# Nanobody substitutions against mycoredoxin

Target, mycoredoxin from a Chloroflexota bacterium: MSNGIMMYSTTWCPDCRTAKRVFKEEQIAYTEIDIEKDESARDLVVKLNGGNQVVPTIVFPDGSMLAEPSAAVLKEKIASLR

Starting nanobody binder, numbered sequentially along the chain: QVQLQESGGGLVQAGGSLRLSCAASGNTAYIHFMGWYRQAPGKERELVAGILNGINLVYADSVKGRFTISRDNAKNTVYLQMNSLKPEDTAVYYCAVLRLPDYDSDEAKFYWGQGTQVTVSS

Folding the sequences together gives this model.
Amino acid sequence: MSNGIMMYSTTWCPDCRTAKRVFKEEQIAYTEIDIEKDESARDLVVKLNGGNQVVPTIVFPDGSMLAEPSAAVLKEKIASLR
Amino acid sequence: QVQLQESGGGLVQAGGSLRLSCAASGNTAYIHFMGWYRQAPGKERELVAGILNGINLVYADSVKGRFTISRDNAKNTVYLQMNSLKPEDTAVYYCAVLRLPDYDSDEAKFYWGQGTQVTVSS
């Protein structure tokens, strides 16, 4: 399975912190982009979420996305990709 | 490093059509997003359309129903079919690739074409 998980985040976001903890616990590689530092990535996130800047937005290699998932939902998604 | 070559811009009357293409070369592994942004004079660069992970299509609301993004079988070229063009579509259109990190980069990074001018006259 590709490790092409992309997480759009900000550095101070609590839900982003939860997602990072889950990825660490599950030993899953991911790529993070800070949308406060990258205006083009921010615009993409806004378009993906119907006009709202939602962080974290996590895009998986199968094309699916999760916005602000709980730890349980995120773990379940990770398990489904294995 | 990725090199992007756009083509297909030009001058067209309102209601007309243009088709843009963008070919990626160089290190094309791990492309997360490939598509088009545009920048009109005095405005910020904005997303127009793109393909995420080769699967999911993304469009700005202002172009839905008029523009269609597609990808050929070679997977390193995307096309933007622009129909029912309006003067407000006038901008420089930039091909954009967002790559995941690999040996060439420690971070996810956008790569940009040089831009192609689209001018829609009323």

All structures and binding effects here are computed predictions, not experimental measurements.

## CDR3 and neighboring contacts

What happens when the starting binder, the first baseline, receives Ile55Leu, Ala108Leu and Phe110Val?

Result: It is predicted to bind much more weakly. The binder's Phe110 originally rests against target Asp38, Ser40 and Ala41, while Ile55 meets target Asp62 and Ala108 only grazes the surface. The variant has no reliable docking arrangement, so its contacts cannot single out a cause.

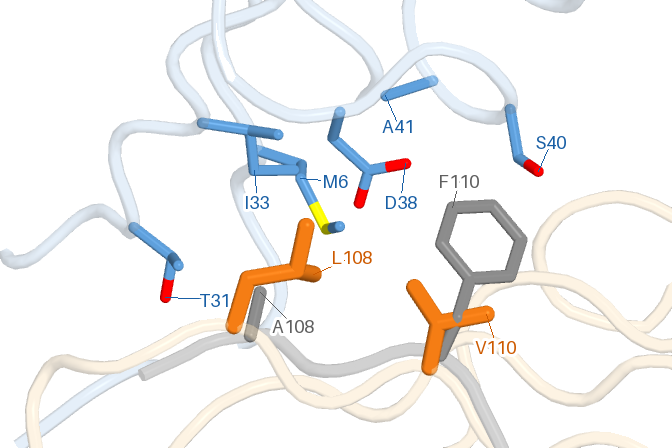
Ala108Leu and Phe110Val near target Ile33, Asp38 and Ser40, with old side chains gray, new ones orange and target residues blue. These views use one predicted model apiece and draw its polar contacts as dashes; the text counts only contacts that most of the models share.

How does the combination Leu52Val, Asn56Gly and Leu98Met fare?

Result: The calculation disfavors it. Val52 keeps contact with target Leu48, but Gly56 loses the hydrogen bond to target Gly63's backbone, and Met98 trades target Tyr8 for Ile33. The binder's Asn53 also loses its bond to target Phe60's backbone, suggesting a loosened CDR2.

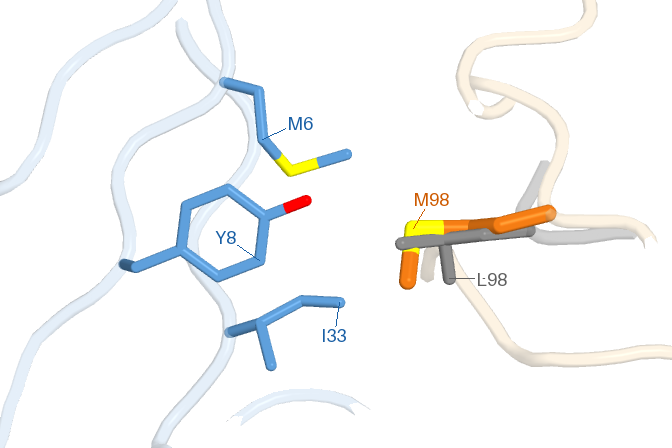
Leu98Met beside target Met6, Tyr8 and Ile33.

What does Lys109Tyr do in CDR3?

Result: Predicted binding is essentially unchanged, and the baseline stays. Neither side chain engages the target consistently, which probably explains the indifference.

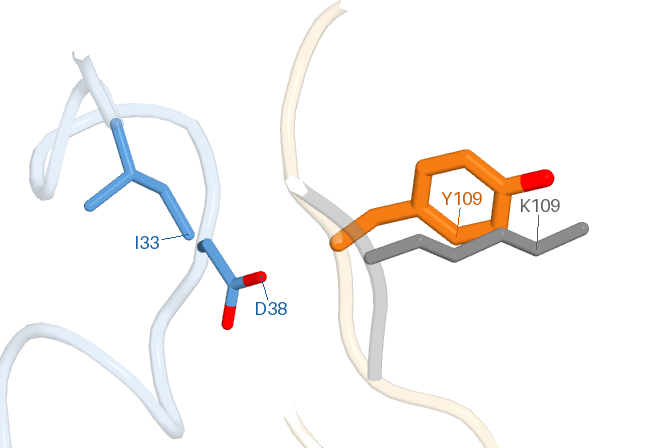
Lys109Tyr with target Ile33 and Asp38.

What about Phe110Asp, one position along?

Result: This variant is predicted to bind far worse. No dependable pose remains. The substitution removes the ring covering target Asp38, Ser40 and Ala41, a likely cause, and a negative charge near Asp38 may add repulsion.

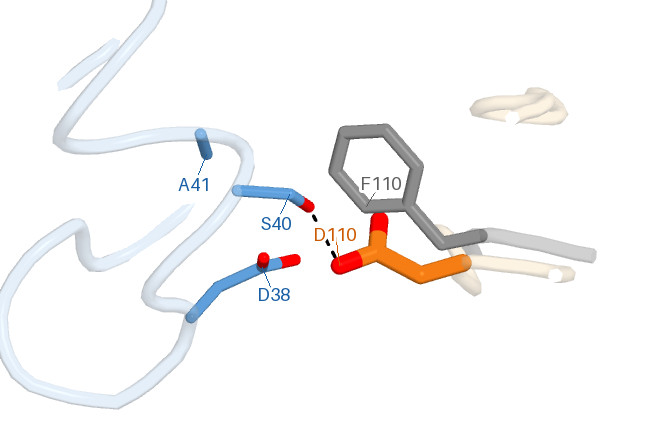
Phe110Asp beside target Asp38, Ser40 and Ala41.

## CDR2 and the target loop around Gly63

What is the effect of Ile55Leu alone?

Result: The calculation shows no real preference, so Ile55 stays. Isoleucine lies against target Asp62, whereas leucine only brushes Pro61, Asp62 and Gly63. Close packing here appears dispensable.

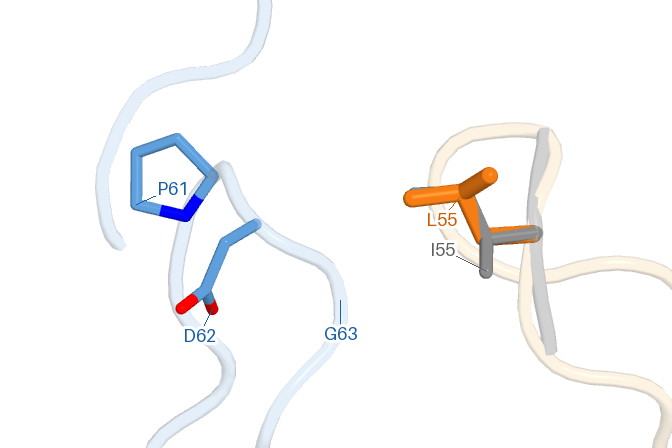
Ile55Leu near target Pro61, Asp62 and Gly63.

How does the binder respond to Asn56Arg?

Result: It is predicted to bind much more tightly and becomes the baseline. Arginine preserves the hydrogen bond to target Gly63's backbone and also reaches target Met65. Nearby, binder Leu52 gains contact with target Leu44, and binder Val58 with target Lys47. The longer side chain may help seat the whole loop.

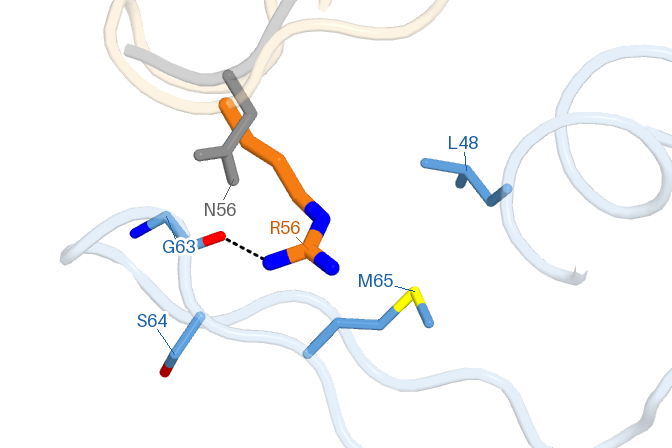
Asn56Arg with target Leu48, Gly63, Ser64 and Met65.

## The surface spanned by the binder's loops

With Arg56 in place, what follows from Asn53Gly, Leu98Ile and Phe110His?

Result: Predicted binding is weaker. Gly53 gives up the bond to target Phe60's backbone, Ile98 settles against target Ile33, and His110 replaces the phenyl ring's packing with a hydrogen bond to target Asp38. The new bond apparently does not cover the combined losses.

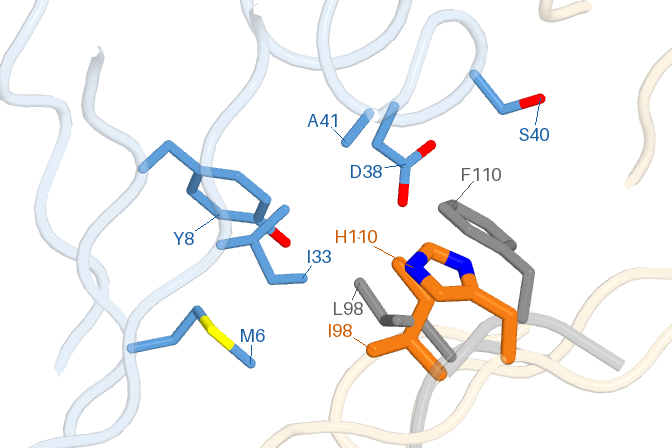
Phe110His and Leu98Ile with target Met6, Ile33, Asp38 and Ser40.

What do Leu52Tyr, Asn53Leu and Ala108Val do together?

Result: The calculation strongly disfavors them. It finds no convincing bound arrangement. Tyrosine may crowd the site Leu52 occupies among target Leu44, Leu48 and Val59, and leucine cannot make Asn53's side-chain hydrogen bonds. Neither effect is separated from the added bulk at 108.

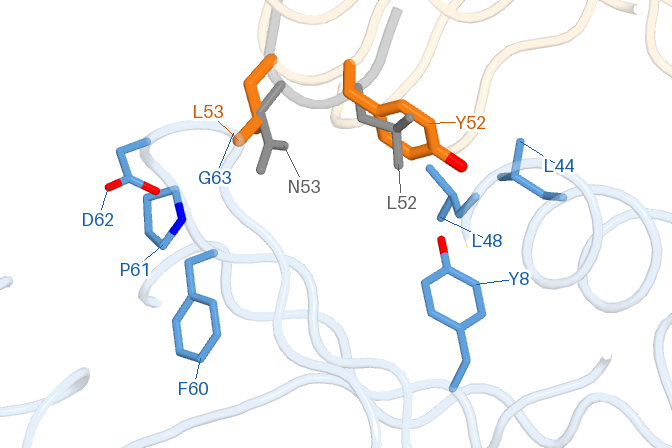
Leu52Tyr and Asn53Leu near target Leu44, Leu48 and Phe60.

How do Ile55Asn, Val58Ile and Leu98Phe compare with the baseline?

Result: The variant is predicted to bind far worse. Asn55 bonds to target Asp62's backbone, and Phe98 presses against target Met6, Tyr8 and Ile33. However, Ile58 retains only target Leu48, losing Lys47, and binder Leu52 and Arg56 lose some packing. Larger side chains may disturb the fit, though these contacts hardly explain so large a decline.

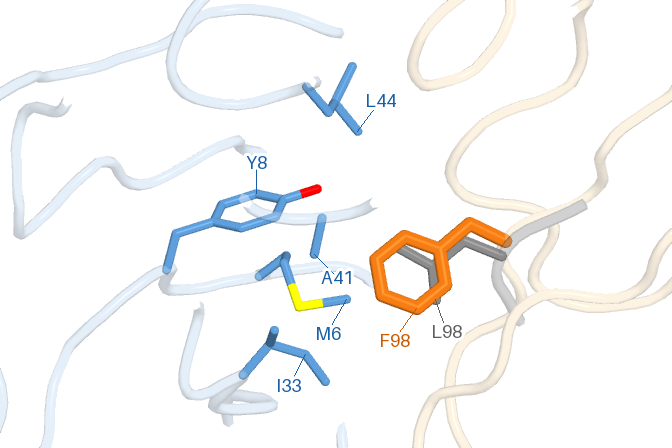
Leu98Phe among target Met6, Tyr8 and Ile33.

What comes of pairing Ile55Val with Asp102Gly?

Result: The pair is predicted to bind better, and both substitutions enter the baseline. Val55 touches target Asp62 and Gly63 more lightly than isoleucine, and position 102 has no persistent contact before or after. The contacts do not explain the gain; glycine might let CDR3 bend more easily.

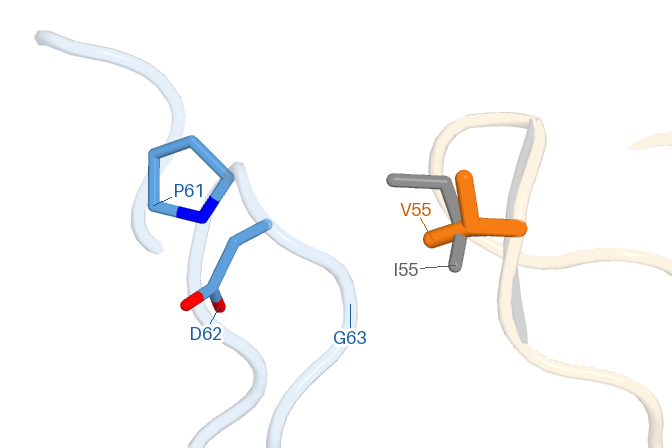
Ile55Val near target Pro61, Asp62 and Gly63.

What if this baseline receives Asn53Ile, Val58Ile and Phe110Arg?

Result: Binding is predicted to be much weaker. The pose becomes uncertain. All three original residues engage the target: Asn53 bonds to Phe60's backbone, Val58 meets Leu44, Lys47 and Leu48, and Phe110 covers the Asp38 patch. Any of these substitutions could contribute.

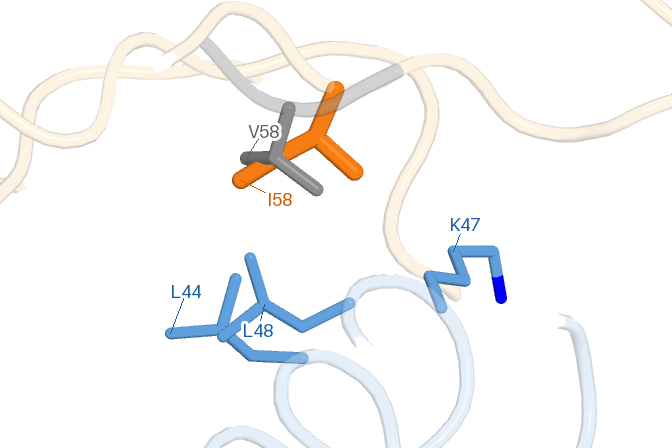
Val58Ile beside target Leu44, Lys47 and Leu48.

How does the set Phe33Leu, Val55Ala and Tyr59His perform?

Result: It is predicted to bind about equally well and is not retained. Leu33 has less contact with target Leu44, Ala55 still skims target Asp62 and Gly63, and His59 loses a faint contact with target Lys47. A new salt bridge from binder Glu46 to that lysine may compensate.

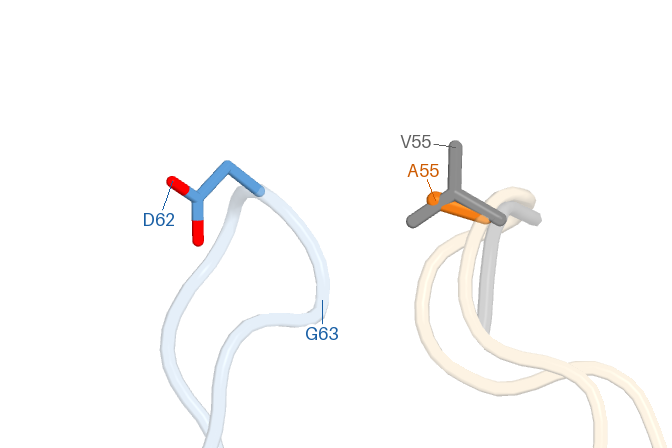
Val55Ala near target Asp62 and Gly63.

What is the outcome of Val58Pro, Ala108Thr and Phe110Ser?

Result: This set is heavily disfavored by the calculation. No trustworthy complex emerges. Serine removes the ring over target Ser40 and Ala41, a loss that may suffice judging from Phe110Asp. Proline could also distort the binder's backbone opposite target Leu44 and Leu48.

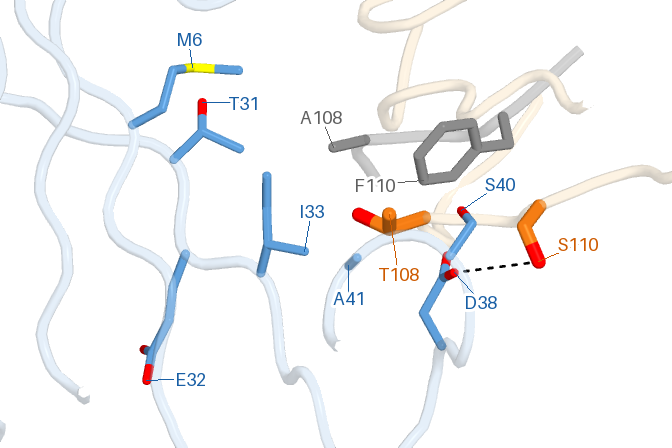
Phe110Ser and Ala108Thr with target Thr31, Ile33, Asp38 and Ser40.

## The target's Met6 and Thr31 region and the CDR2 edge

What do Leu100Asn and Tyr103Gly change?

Result: Predicted binding stays about level, so the baseline stands. Where leucine rested against target Gly4 and Thr31, Asn100 hydrogen-bonds to Thr31 and the backbone of Gly4 and Ile5. Gly103 comes within light contact of target Tyr30 and Thr31. Lost packing elsewhere, including binder Arg56 against target Met65, may offset these gains.

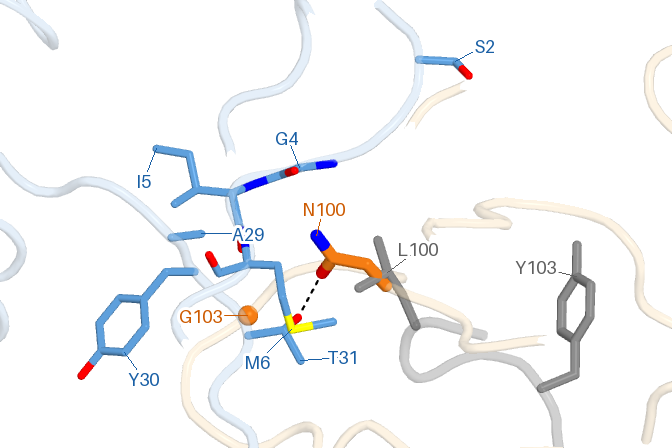
Leu100Asn and Tyr103Gly with target Gly4, Ile5, Tyr30 and Thr31.

And if Leu100Asn comes with Arg99Lys and Tyr103Phe?

Result: The variant is predicted to bind more tightly, and all three substitutions join the baseline. Asn100 bonds to target Thr31 and Gly4's backbone. Positions 99 and 103 previously lacked stable contacts; now Lys99 grazes target Met6, and Phe103's backbone bonds to target Thr31. Binder Gly102 also forms a backbone-to-backbone bond with target Tyr30. CDR3 seems better aligned with this edge, but no single substitution can take the credit.

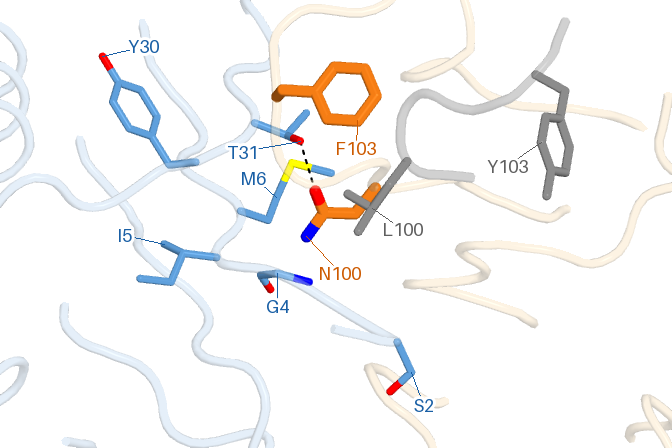
Leu100Asn and Tyr103Phe with target Gly4, Met6, Tyr30 and Thr31.

What happens with Ile31His in CDR1 and Val55Tyr in CDR2?

Result: The pair is predicted to bind worse. Tyr55 rests more fully against target Asp62, but His31 loses a light touch on target Asn3. The neighboring binder His32 loses its hydrogen bond to target Tyr8 and its contact with target Val59, a plausible cost that either substitution could cause.

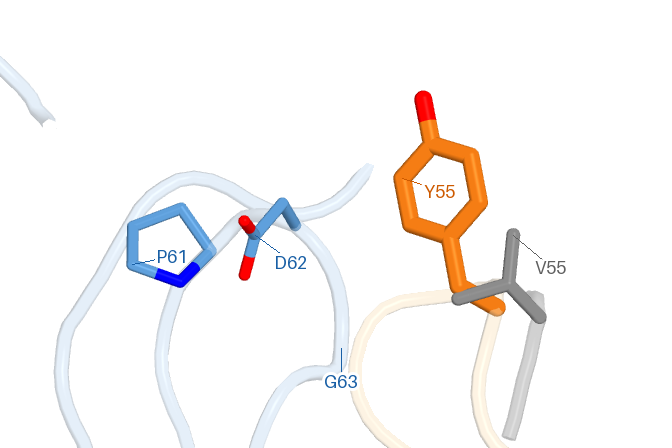
Val55Tyr beside target Pro61, Asp62 and Gly63.

How do Asn100Tyr and Pro101Ser affect the design?

Result: The calculation disfavors this variant. Tyr100 lies against target Thr31 without asparagine's hydrogen bonds, Ser101 loses proline's slight contact there, and binder Gly102 no longer bonds to target Tyr30 or Thr31. A bulkier residue next to a more flexible one may shift the loop.

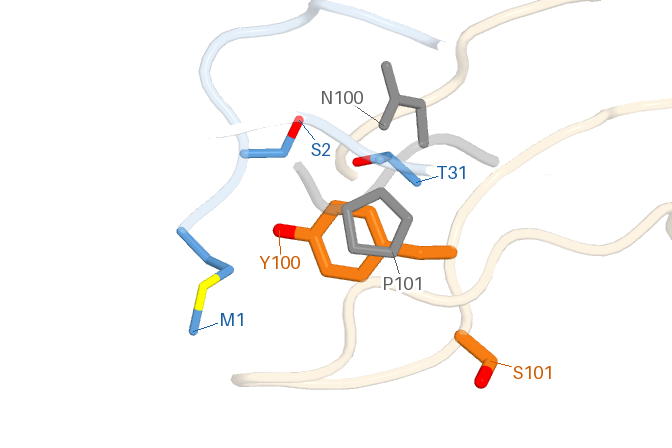
Asn100Tyr and Pro101Ser near target Met1, Ser2 and Thr31, with the old binder overlaid on the new pose.

What does Asn100Pro do by itself?

Result: Predicted binding is much the same, and Asn100 stays. Proline contacts target Thr31 but forfeits the hydrogen bonds to Gly4 and Thr31, so those appear replaceable. Its rigidity, or new packing such as binder Leu52 against target Leu44, may make up the difference.

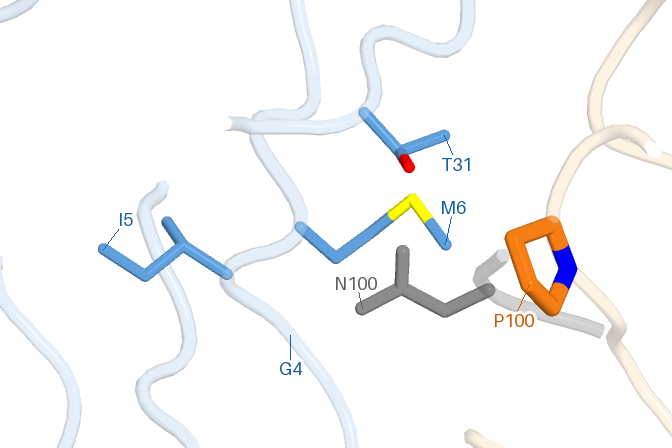
Asn100Pro with target Gly4, Ile5, Met6 and Thr31.

What is the effect of Leu98Thr?

Result: The binder is predicted to bind more weakly. Leucine nestles against target Met6, Tyr8 and Ile33, whereas threonine makes no lasting contact. It is probably too short and polar for this hydrophobic patch.

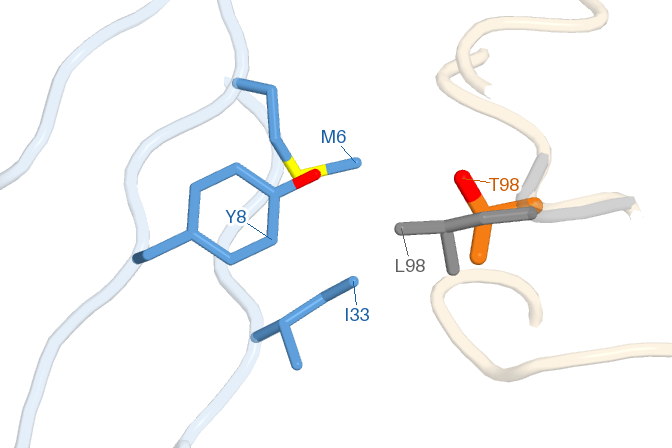
Leu98Thr beside target Met6, Tyr8 and Ile33.

## The whole interface

The best design carries Ile55Val, Asn56Arg, Arg99Lys, Leu100Asn, Asp102Gly and Tyr103Phe. It is predicted to bind far better than the starting nanobody, with a confidently modelled interface.

Final sequence: QVQLQESGGGLVQAGGSLRLSCAASGNTAYIHFMGWYRQAPGKERELVAGILNGVRLVYADSVKGRFTISRDNAKNTVYLQMNSLKPEDTAVYYCAVLKNPGFDSDEAKFYWGQGTQVTVSS

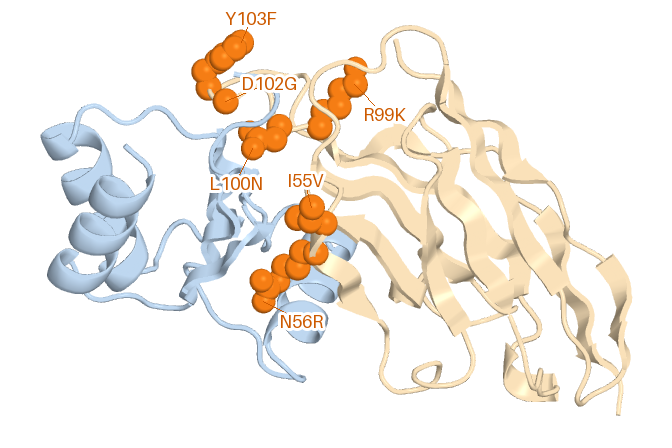
The final complex, with the target pale blue, the binder pale orange and side chains that differ from the start as orange spheres.

The predictions favor a binder with Phe110 over target Asp38, Ser40 and Ala41, and Leu98 against target Met6, Tyr8 and Ile33. In CDR2 they favor arginine at 56, bonded to target Gly63's backbone, the clearest single gain.

Other support rests on combined substitutions or retained contacts. Modest hydrophobic side chains, binder Leu52 and Val58, suit the surface around target Leu48. Binder Asn53 bonds to the backbone of target Phe60 and Pro61, and binder His32 to target Tyr8. Framework Tyr37, Leu47 and Trp112, never varied, hold the target helix running from Ser40 to Lys47.

Along target Tyr30 and Thr31, the favored CDR3 makes backbone hydrogen bonds through Gly102 and Phe103, with asparagine or proline acceptable at 100. Binder position 55 appears to tolerate several aliphatic residues, and 109 accepts lysine or tyrosine.

The predictions argue against giving up Phe110, placing a short polar residue at 98, or enlarging 52 and 58 and removing Asn53, although those CDR2 changes were tried only in combinations. An added contact does not by itself make a design better, so each substitution is best judged alongside what the rest of the interface loses.